# A minibinder against a DUF35 domain-containing protein

The starting design is a 67-residue minibinder that meets a DUF35 domain-containing protein from Halioxenophilus aromaticivorans through a strand and a helix. All structures and outcomes described here are computed, not measured.

Target sequence: MSLLESIWLKNLEQGTMQLPRCQQCQGWNWYPLPACKHCQSLDLEWQVVKPEGRVYSWTRVHRNFSGHTMPCIPYIVGIIEITDAPDVRIPCYFMNREDSEPTINSLVQLLPCRVDGRLFWGFQV

Starting binder sequence: GYYLEFGAKGLSRTMRFDFDDDFSLEEVALLVVSRLANSIDDEEEREEVVEFVYLTFEFIDLLFRRR

In silico complex, binder last:
């Protein structure tokens, strides 16, 4: 059920990054699902991590999809490896718009950002 | 047409993918996965690429329409 997604979104609203950690194998999990992706245990506990990571990938998109108009085209989405939870990669919106692209493997800060009125995790250098 | 520019850990250069304006987001994701997977010999690396491409496109979908 989306109760786990609701927890993620509530933490985002508070600006606190928490990730499910399996209490049987100690593996970190993303996306929030009822069972650990590593060992299938149901014993998951949300734990706070620093909102900090390294750029694994980025994608610059030159299109609006499905009729929605992004405030800025092109825009960049990054996959961020979380420093405190190295098994976890999270998609985030790139907040720096100085016509530059993120540098692969660089350290970035994660923070809430608002895109078209909705809240997401973003990243910036 | 439309295009994406793409960089990732393990790639030696930026990649570019062109697509028609009538492609759905899912069709674009499948195109990107296919072209990247075909360029990678290592099985483990291919699986990793597939995973992060789908994470990226799921997030793009979320940016446009999710309640």
């Amino acid at each position: 059920m989306s109760l786990l997604e609701s927890i993620w979104l509530k933490n985002l609203e508070q600006g606190t990054m928490q990730l499910p950690r399996c209490q049987q194998c100690q593996g970190w999990n993303w996306y929030p699902l009822p069972a650990c992706k590593h060992c299938q245990s149901l014993d998951l506990e949300w734990q706070v991590v620093k909102p900090e990571g390294r750029v694994y990938s980025w994608t610059r998109v030159h299109r609006n999809f499905s009729g929605h108009t992004m405030p800025c085209i092109p825009y960049i989405v990054g996959i961020i490896e979380i420093t405190d939870a190295p098994d976890v990669r999270i998609p985030c919106y790139f907040m720096n718009r100085e016509d530059s692209e993120p540098t692969i493997n660089s350290l970035v800060q994660l923070l809430p950002c608002r895109v078209d009125g909705r809240l997401f995790w973003g990243f910036q250098v | 047409g439309y295009y994406l520019e793409f960089g990732a850990k393990g790639l030696s250069r930026t990649m570019r993918f062109d697509f028609d304006d009538d492609f759905s987001l899912e069709e674009v994701a499948l195109l990107v996965v296919s072209r990247l997977a075909n360029s990678i010999d290592d099985e483990e690396e291919r699986e990793e690429v597939v995973e992060f491409v789908y994470l990226t496109f799921e997030f793009i979908d979320l940016l446009f329409r999710r309640r």

The binder's first strand runs alongside target residues Tyr56 to His62, paired through backbone hydrogen bonds. Its second helix lays Phe59, Leu63 and Phe64 across a largely hydrophobic target surface that includes Tyr75, Val77, Pro91, Tyr93 and Phe120. Binder Phe19, Leu25, Val28 and Ile60 gather around Phe65 in a target loop. Each variant is built on the current lead, initially this design, and compared with it.

## Variant 1: A8R

With A8R, the binder is predicted to grip the target about as well as before. Ala8, in the first strand, rests against target Ser57. Arginine keeps that contact and also reaches target Tyr56, forming a hydrogen bond. The position evidently has room for a long side chain, but the mutation brings no clear benefit and is not kept.

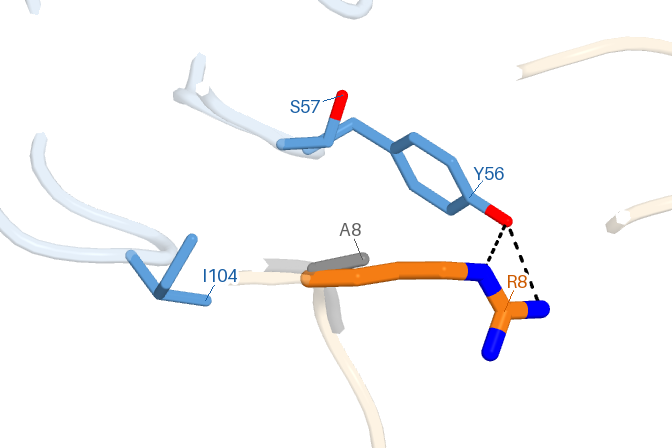
A8R near target Tyr56 and Ser57, with the old side chain in gray, the new one in orange and target residues in blue. In every panel, a dashed line is a polar contact in that particular model; a bond that most other predictions lack is treated as absent in the text.

## Variant 2: D21Q/L62M/L63Y

Once D21Q/L62M/L63Y is made, the modelled interaction is weakened. Gln21 loses the backbone hydrogen bond from its loop to target Arg63. In the second helix, Met62 gives up target Arg118 and Phe120, while Tyr63 keeps both but leaves target Tyr75 and Tyr93. Tyrosine may fit this hydrophobic site poorly, although its effect cannot be separated from the others.

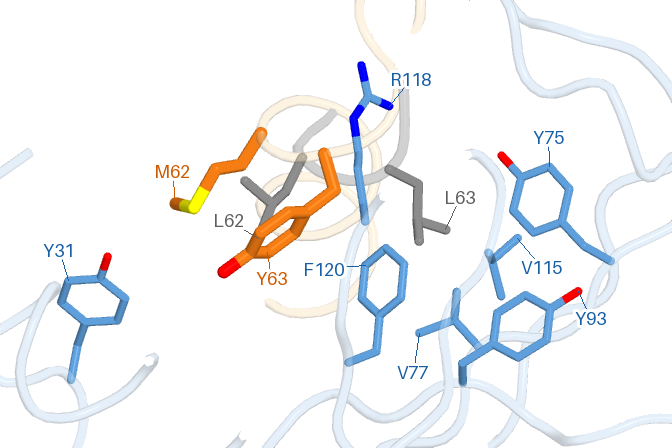
L62M and L63Y with target Tyr75, Tyr93, Arg118 and Phe120.

## Variant 3: T56Q/L62Y/R66D

Introducing T56Q/L62Y/R66D sharply lowers the predicted affinity. Thr56, in the second helix, touches target Thr59; glutamine reaches further and hydrogen-bonds to target Ser57 and Thr59. However, Tyr62 loses target Phe120, Asp66 in the tail only grazes target Arg118, and binder Phe59 parts from target Tyr93. The new polar contacts apparently cannot make up for disturbed hydrophobic packing.

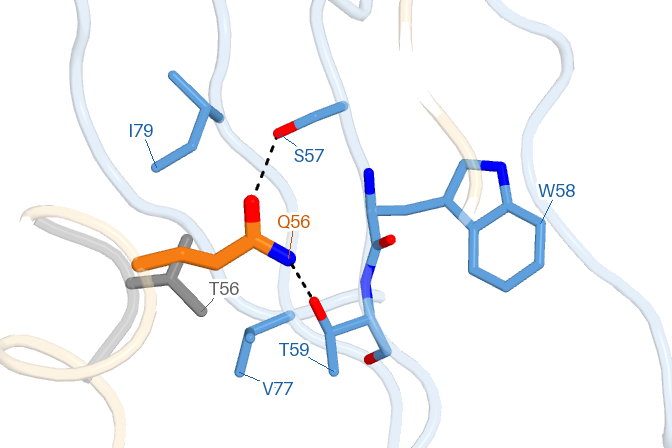
T56Q with target Ser57, Trp58, Thr59 and Ile79.

## Variant 4: Y3E/A8Q/F64N

Y3E/A8Q/F64N gives a loss in computed affinity. In the first strand, Glu3 lacks the hydrogen bonds that Tyr3 makes with target His62, while Gln8 gains one to target Tyr56. At the end of the second helix, asparagine trades the broad contact of Phe64 for hydrogen bonds to target Tyr75 and the Phe65 backbone. Looser strand pairing is one possible cause.

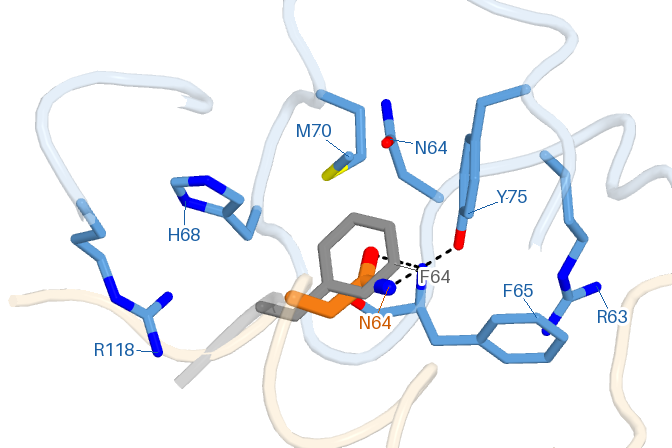
F64N with target Phe65, His68, Met70 and Tyr75.

## Variant 5: F6E/G7S/A8E

When the binder carries F6E/G7S/A8E, its predicted affinity falls steeply, and no reliable binding position emerges. In the current lead these strand residues lie along target Ser57 to Thr59, with Gly7 paired to the Trp58 backbone. Replacing nonpolar side chains with glutamates could disrupt the pairing or the binder's own fold, but the cause remains uncertain.

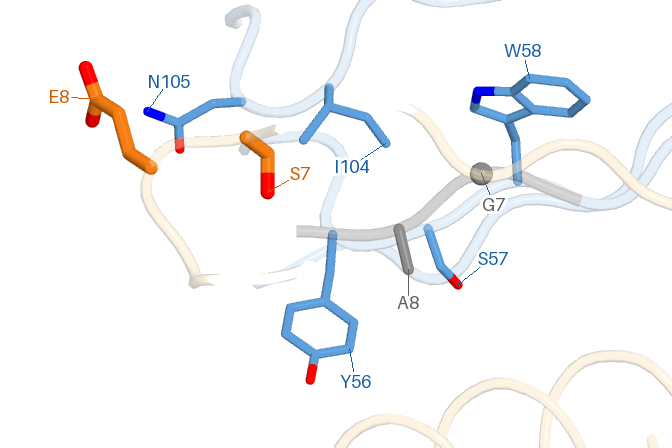
G7S and A8E laid onto the earlier design's pose, beside target Tyr56, Ser57 and Trp58.

## Variant 6: F64N

For F64N alone, the prediction is essentially unchanged from the current lead. Binder Phe64 contacts target Asn64, His68, Met70 and Tyr75. Asparagine stays near His68 and again hydrogen-bonds to Tyr75 and the target's Phe65 backbone, which may offset the missing ring. This points to the strand mutations, or the combination, as the problem in variant 4. The starting design remains the lead.

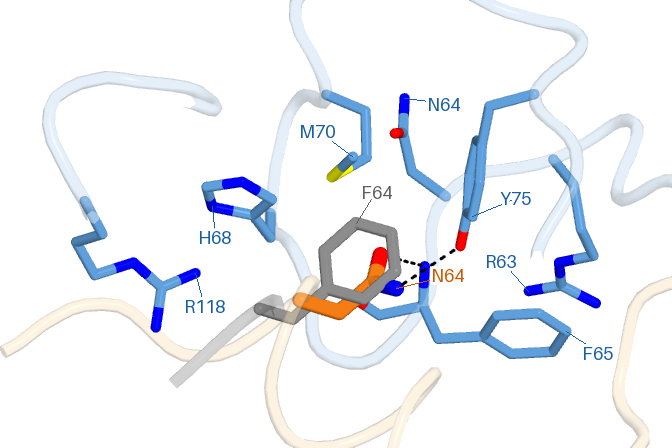
F64N beside target Asn64, Phe65, His68 and Tyr75.

## Variant 7: L63K

With L63K, the binder is expected to hold the target far less tightly. Leu63 nestles among target Tyr75, Tyr93 and Phe120, and its backbone hydrogen-bonds to target Arg118. Lysine loses all of this, and binder Leu62 also loses its bond to Arg118. A positive charge is probably unwelcome among aromatic rings next to an arginine, where leucine can shed water at little cost.

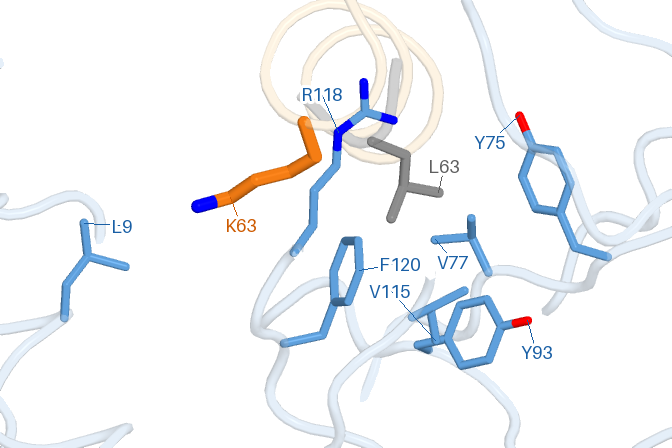
L63K with target Tyr75, Tyr93, Arg118 and Phe120.

## Variant 8: R65Y

After R65Y, the predicted interaction is weaker. Arg65, just beyond the second helix, only brushes target Arg118, and tyrosine finds no lasting partner. Binder Leu63 loses its backbone hydrogen bond to Arg118, so the mutation may act indirectly by shifting the end of the helix.

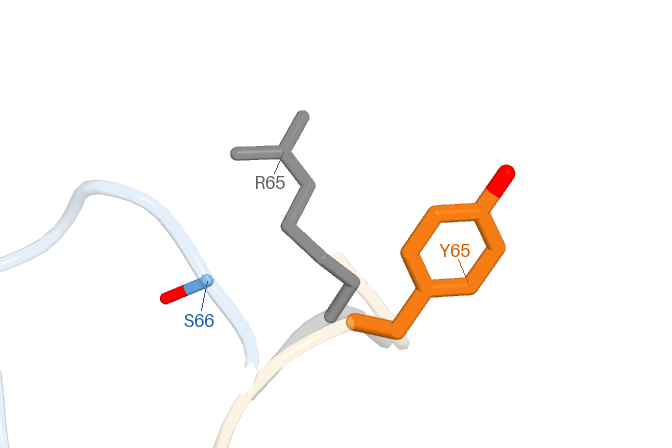
R65Y near target Ser66.

## Variant 9: G7M/D21Q/I60M

Introducing G7M/D21Q/I60M greatly reduces the computed affinity. Met7 keeps the strand's backbone pairing and adds contacts with target Trp58 and Ile104, but binder Glu5 and Thr14 lose their hold on Trp58. Gln21 hydrogen-bonds to target Arg63. In the second helix, Met60 exchanges target Phe65 for Thr59, Val61 and Val77. The longer side chains may crowd an already close fit.

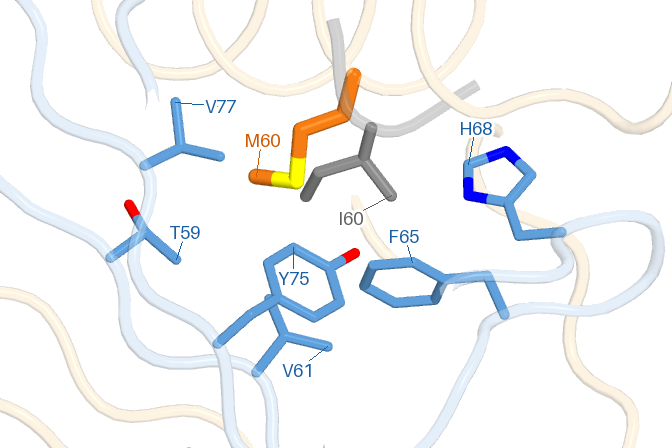
I60M with target Thr59, Val61, Phe65 and Val77.

## Variant 10: K9E/L25I/L62A

K9E/L25I/L62A brings a large loss in predicted affinity. Just after the first strand, Glu9 preserves the backbone bond to target Tyr56 but places a negative charge near target Glu81. Ile25, in the first helix, still touches target Phe65, while Ala62 no longer reaches target Phe120. Charge repulsion and reduced packing could both contribute.

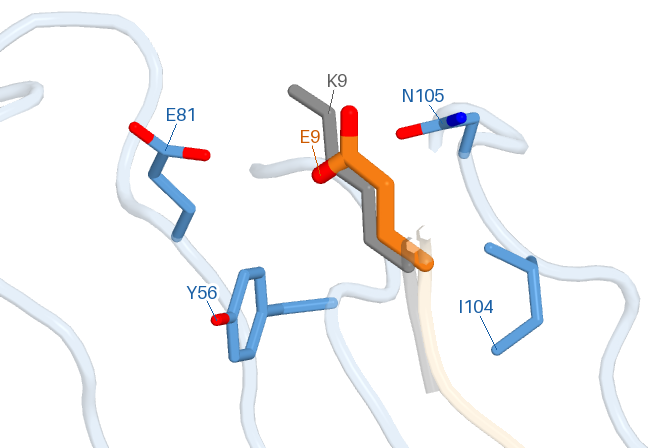
K9E with target Tyr56 and Glu81.

## Variant 11: Y2F

When Y2F is applied, the predicted affinity rises. Tyr2, at the start of the first strand, lies against target Arg63; phenylalanine keeps that contact and adds target Phe65. Without the hydroxyl, the ring may sit more comfortably beside this nonpolar neighbor. The contact alone is not the whole explanation, since Tyr2 also reaches Phe65 in variants 8 and 10. Elsewhere, binder Glu51 gains a salt bridge to target Arg89. This variant becomes the current lead.

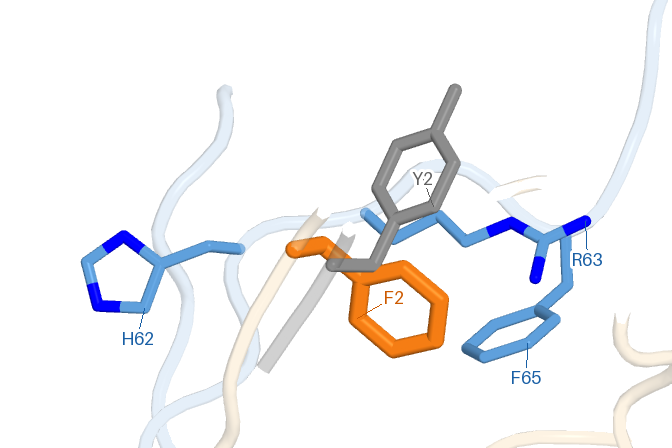
Y2F with target His62, Arg63 and Phe65.

## Variant 12: L25V/E51D/F59W

For L25V/E51D/F59W, the prediction is a marked step back from the current lead. Val25 retains target Phe65, but the shorter Asp51 loses the salt bridge to target Arg89. Phe59 contacts target Val77, Pro91, Cys92, Tyr93 and Phe120, whereas tryptophan keeps only Pro91 and picks up Trp30. The larger ring may not fit, though the other mutations could share responsibility.

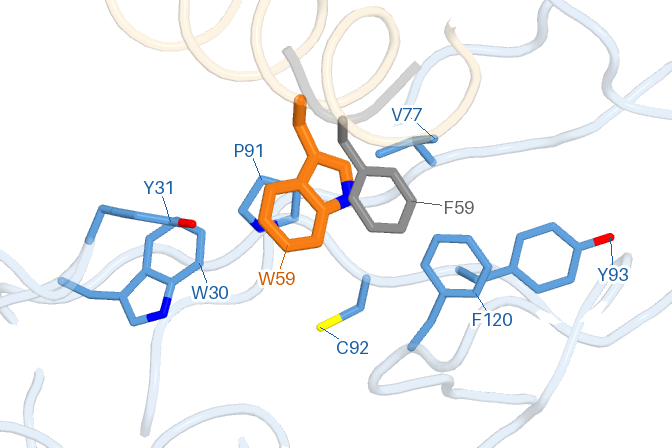
F59W with target Trp30, Val77, Pro91, Tyr93 and Phe120.

## Variant 13: K9Q/E48R/F59E

With K9Q/E48R/F59E, predicted binding is much poorer, and the binder cannot be placed with confidence. In the current lead, Lys9 and Glu48 both engage target Tyr56, and Phe59 occupies the hydrophobic site around target Pro91. Burying glutamate there would be costly, and Arg48 could repel target Arg89, but both explanations are conjecture.

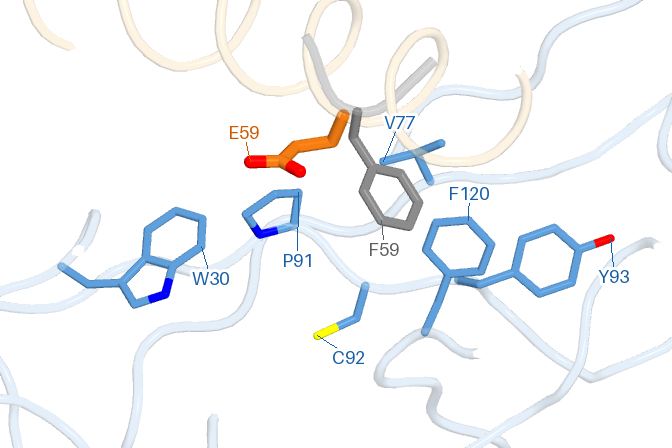
F59E laid onto the earlier design's pose, among target Val77, Pro91, Tyr93 and Phe120.

## Variant 14: R66L

Once R66L is made, the computed interaction is weakened. Neither side chain at this tail position holds a persistent contact with the target, so direct contacts do not explain the result. Binder Arg65 does lose a backbone hydrogen bond to target Arg118, hinting at a rearranged tail.

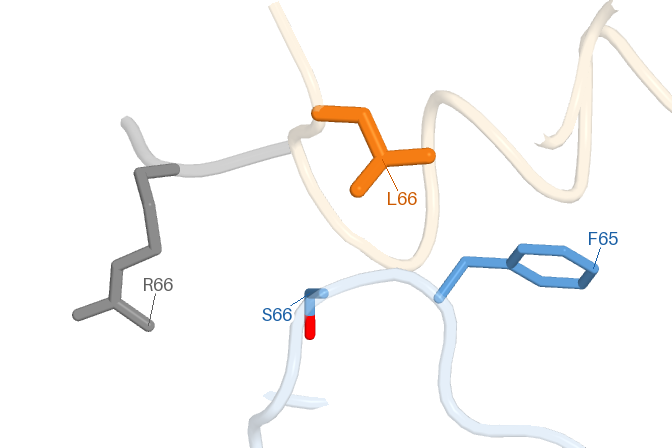
R66L near target Phe65 and Ser66, with the old binder laid onto the new pose.

## Variant 15: A8R/F52M/I60V

Introducing A8R/F52M/I60V raises the predicted affinity. Arg8 touches target Ser57, as alanine does. In the second helix, the flexible Met52 retains target Tyr56 and Ser57 and also reaches Ile79. Val60 settles against target Phe65 and Tyr75, which Ile60 only skims in the Y2F design. Since A8R alone is neutral on the starting design, a better helix fit is a plausible explanation, but neither helix mutation is tested alone. All three join Y2F in the current lead.

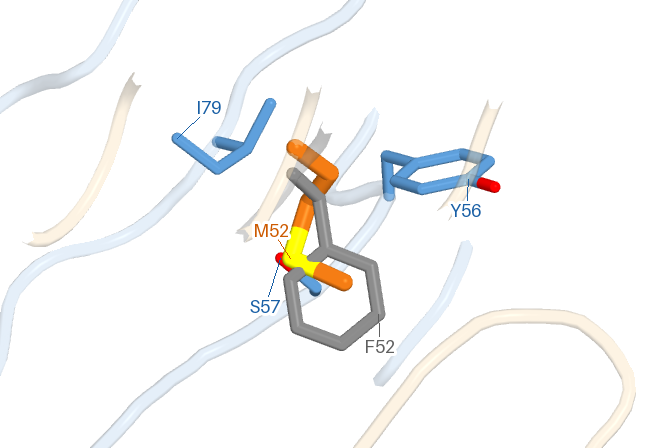
F52M with target Tyr56, Ser57 and Ile79.

## Variant 16: Y3M/E48Q/L55Q

Y3M/E48Q/L55Q results in a large drop in modelled affinity. Met3 loses both backbone pairing and side-chain contact with target His62. In the second helix, the uncharged Gln48 gives up the salt bridge to target Arg89 and the hydrogen bond to target Tyr56. Gln55 leaves target Trp30, instead touching Ile79 and bonding to the Arg89 backbone. Both strand and helix appear to lose anchorage.

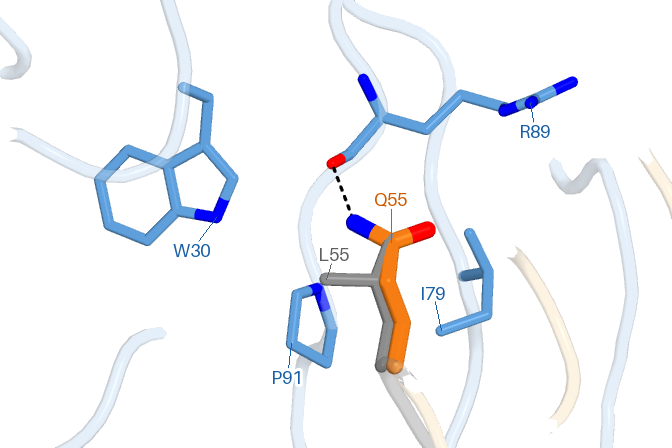
L55Q with target Trp30, Ile79 and Arg89.

## Variant 17: G7A/V28T/L62R

When the binder carries G7A/V28T/L62R, its predicted affinity holds steady. Ala7 preserves strand pairing and touches target Trp58 and Ile104. Thr28, like valine, is marginal to target Phe65. Arg62 keeps the backbone bond to target Arg118, the only steady contact Leu62 makes in the current lead, which may explain why the swap is tolerated. These mutations are not carried forward.

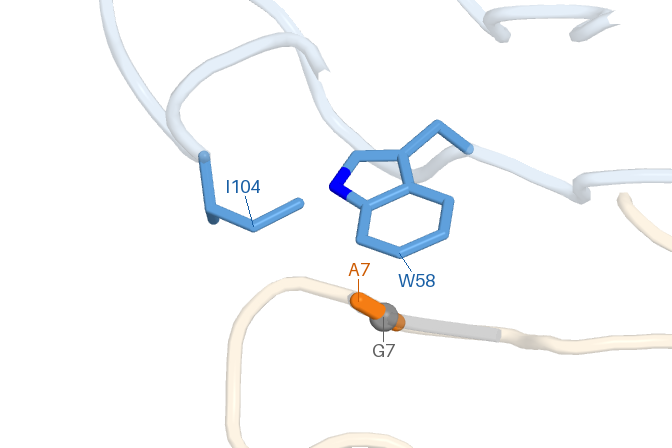
G7A with target Trp58 and Ile104.

## Variant 18: F64N

For F64N on the current lead, the prediction is a decline. Here binder Phe64 contacts target Asn64, Phe65, Ser66, Pro71 and Tyr75. Asparagine forms the same hydrogen bonds as in variant 6, but binder Val60 loses target Tyr75 and Met52 loses target Ile79. A swap that is neutral on the starting design may cost more once the ring and its helix sit differently.

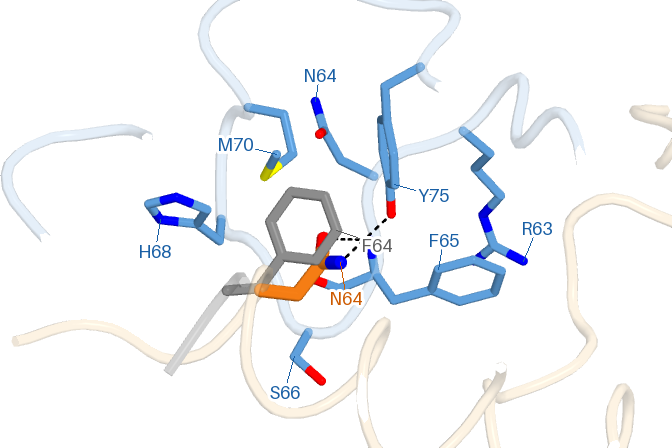
F64N with target Asn64, Phe65, Ser66 and Tyr75.

## The final design

The best design is variant 15, carrying Y2F/A8R/F52M/I60V. It is predicted to bind far better than the starting design, and its interface is modelled with confidence.

Final binder sequence: GFYLEFGRKGLSRTMRFDFDDDFSLEEVALLVVSRLANSIDDEEEREEVVEMVYLTFEFVDLLFRRR

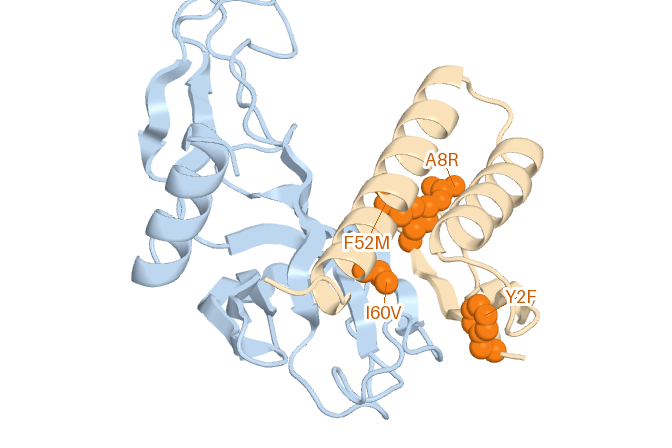
The final complex, with the target in pale blue, the binder in pale orange and side chains that differ from the start as orange spheres.

## What the predictions favor

The predictions favor a binder strand paired with target Tyr56 to His62. Phenylalanine at binder position 2 suits target Arg63 and Phe65, and Tyr3 is best retained beside target His62. Position 7 accepts glycine or alanine, and position 8 alanine or arginine.

On the second helix, they favor hydrophobic side chains of matching size: Phe59 against target Val77, Pro91 and Tyr93, and Leu63 among target Tyr75, Tyr93 and Phe120. Met52 and Val60 are favored as part of a combination, and Phe64 is preferred to asparagine in that setting. Around this core, binder Glu48 and Glu51 complement target Arg89, and Lys9 complements target Glu81. The helix end and tail offer backbone hydrogen bonds to target Arg118, and binder Arg66 forms a salt bridge with target Asp116 in the final model.

The clearest change to avoid is lysine at position 63, followed by tyrosine at 65 and leucine at 66. Evidence from combined mutations also argues against tryptophan or glutamate at 59, glutamates in the middle of the strand, and removing the charges that face target Glu81 and Arg89. Extra contacts do not by themselves improve the prediction, particularly when existing packing or backbone pairing is lost.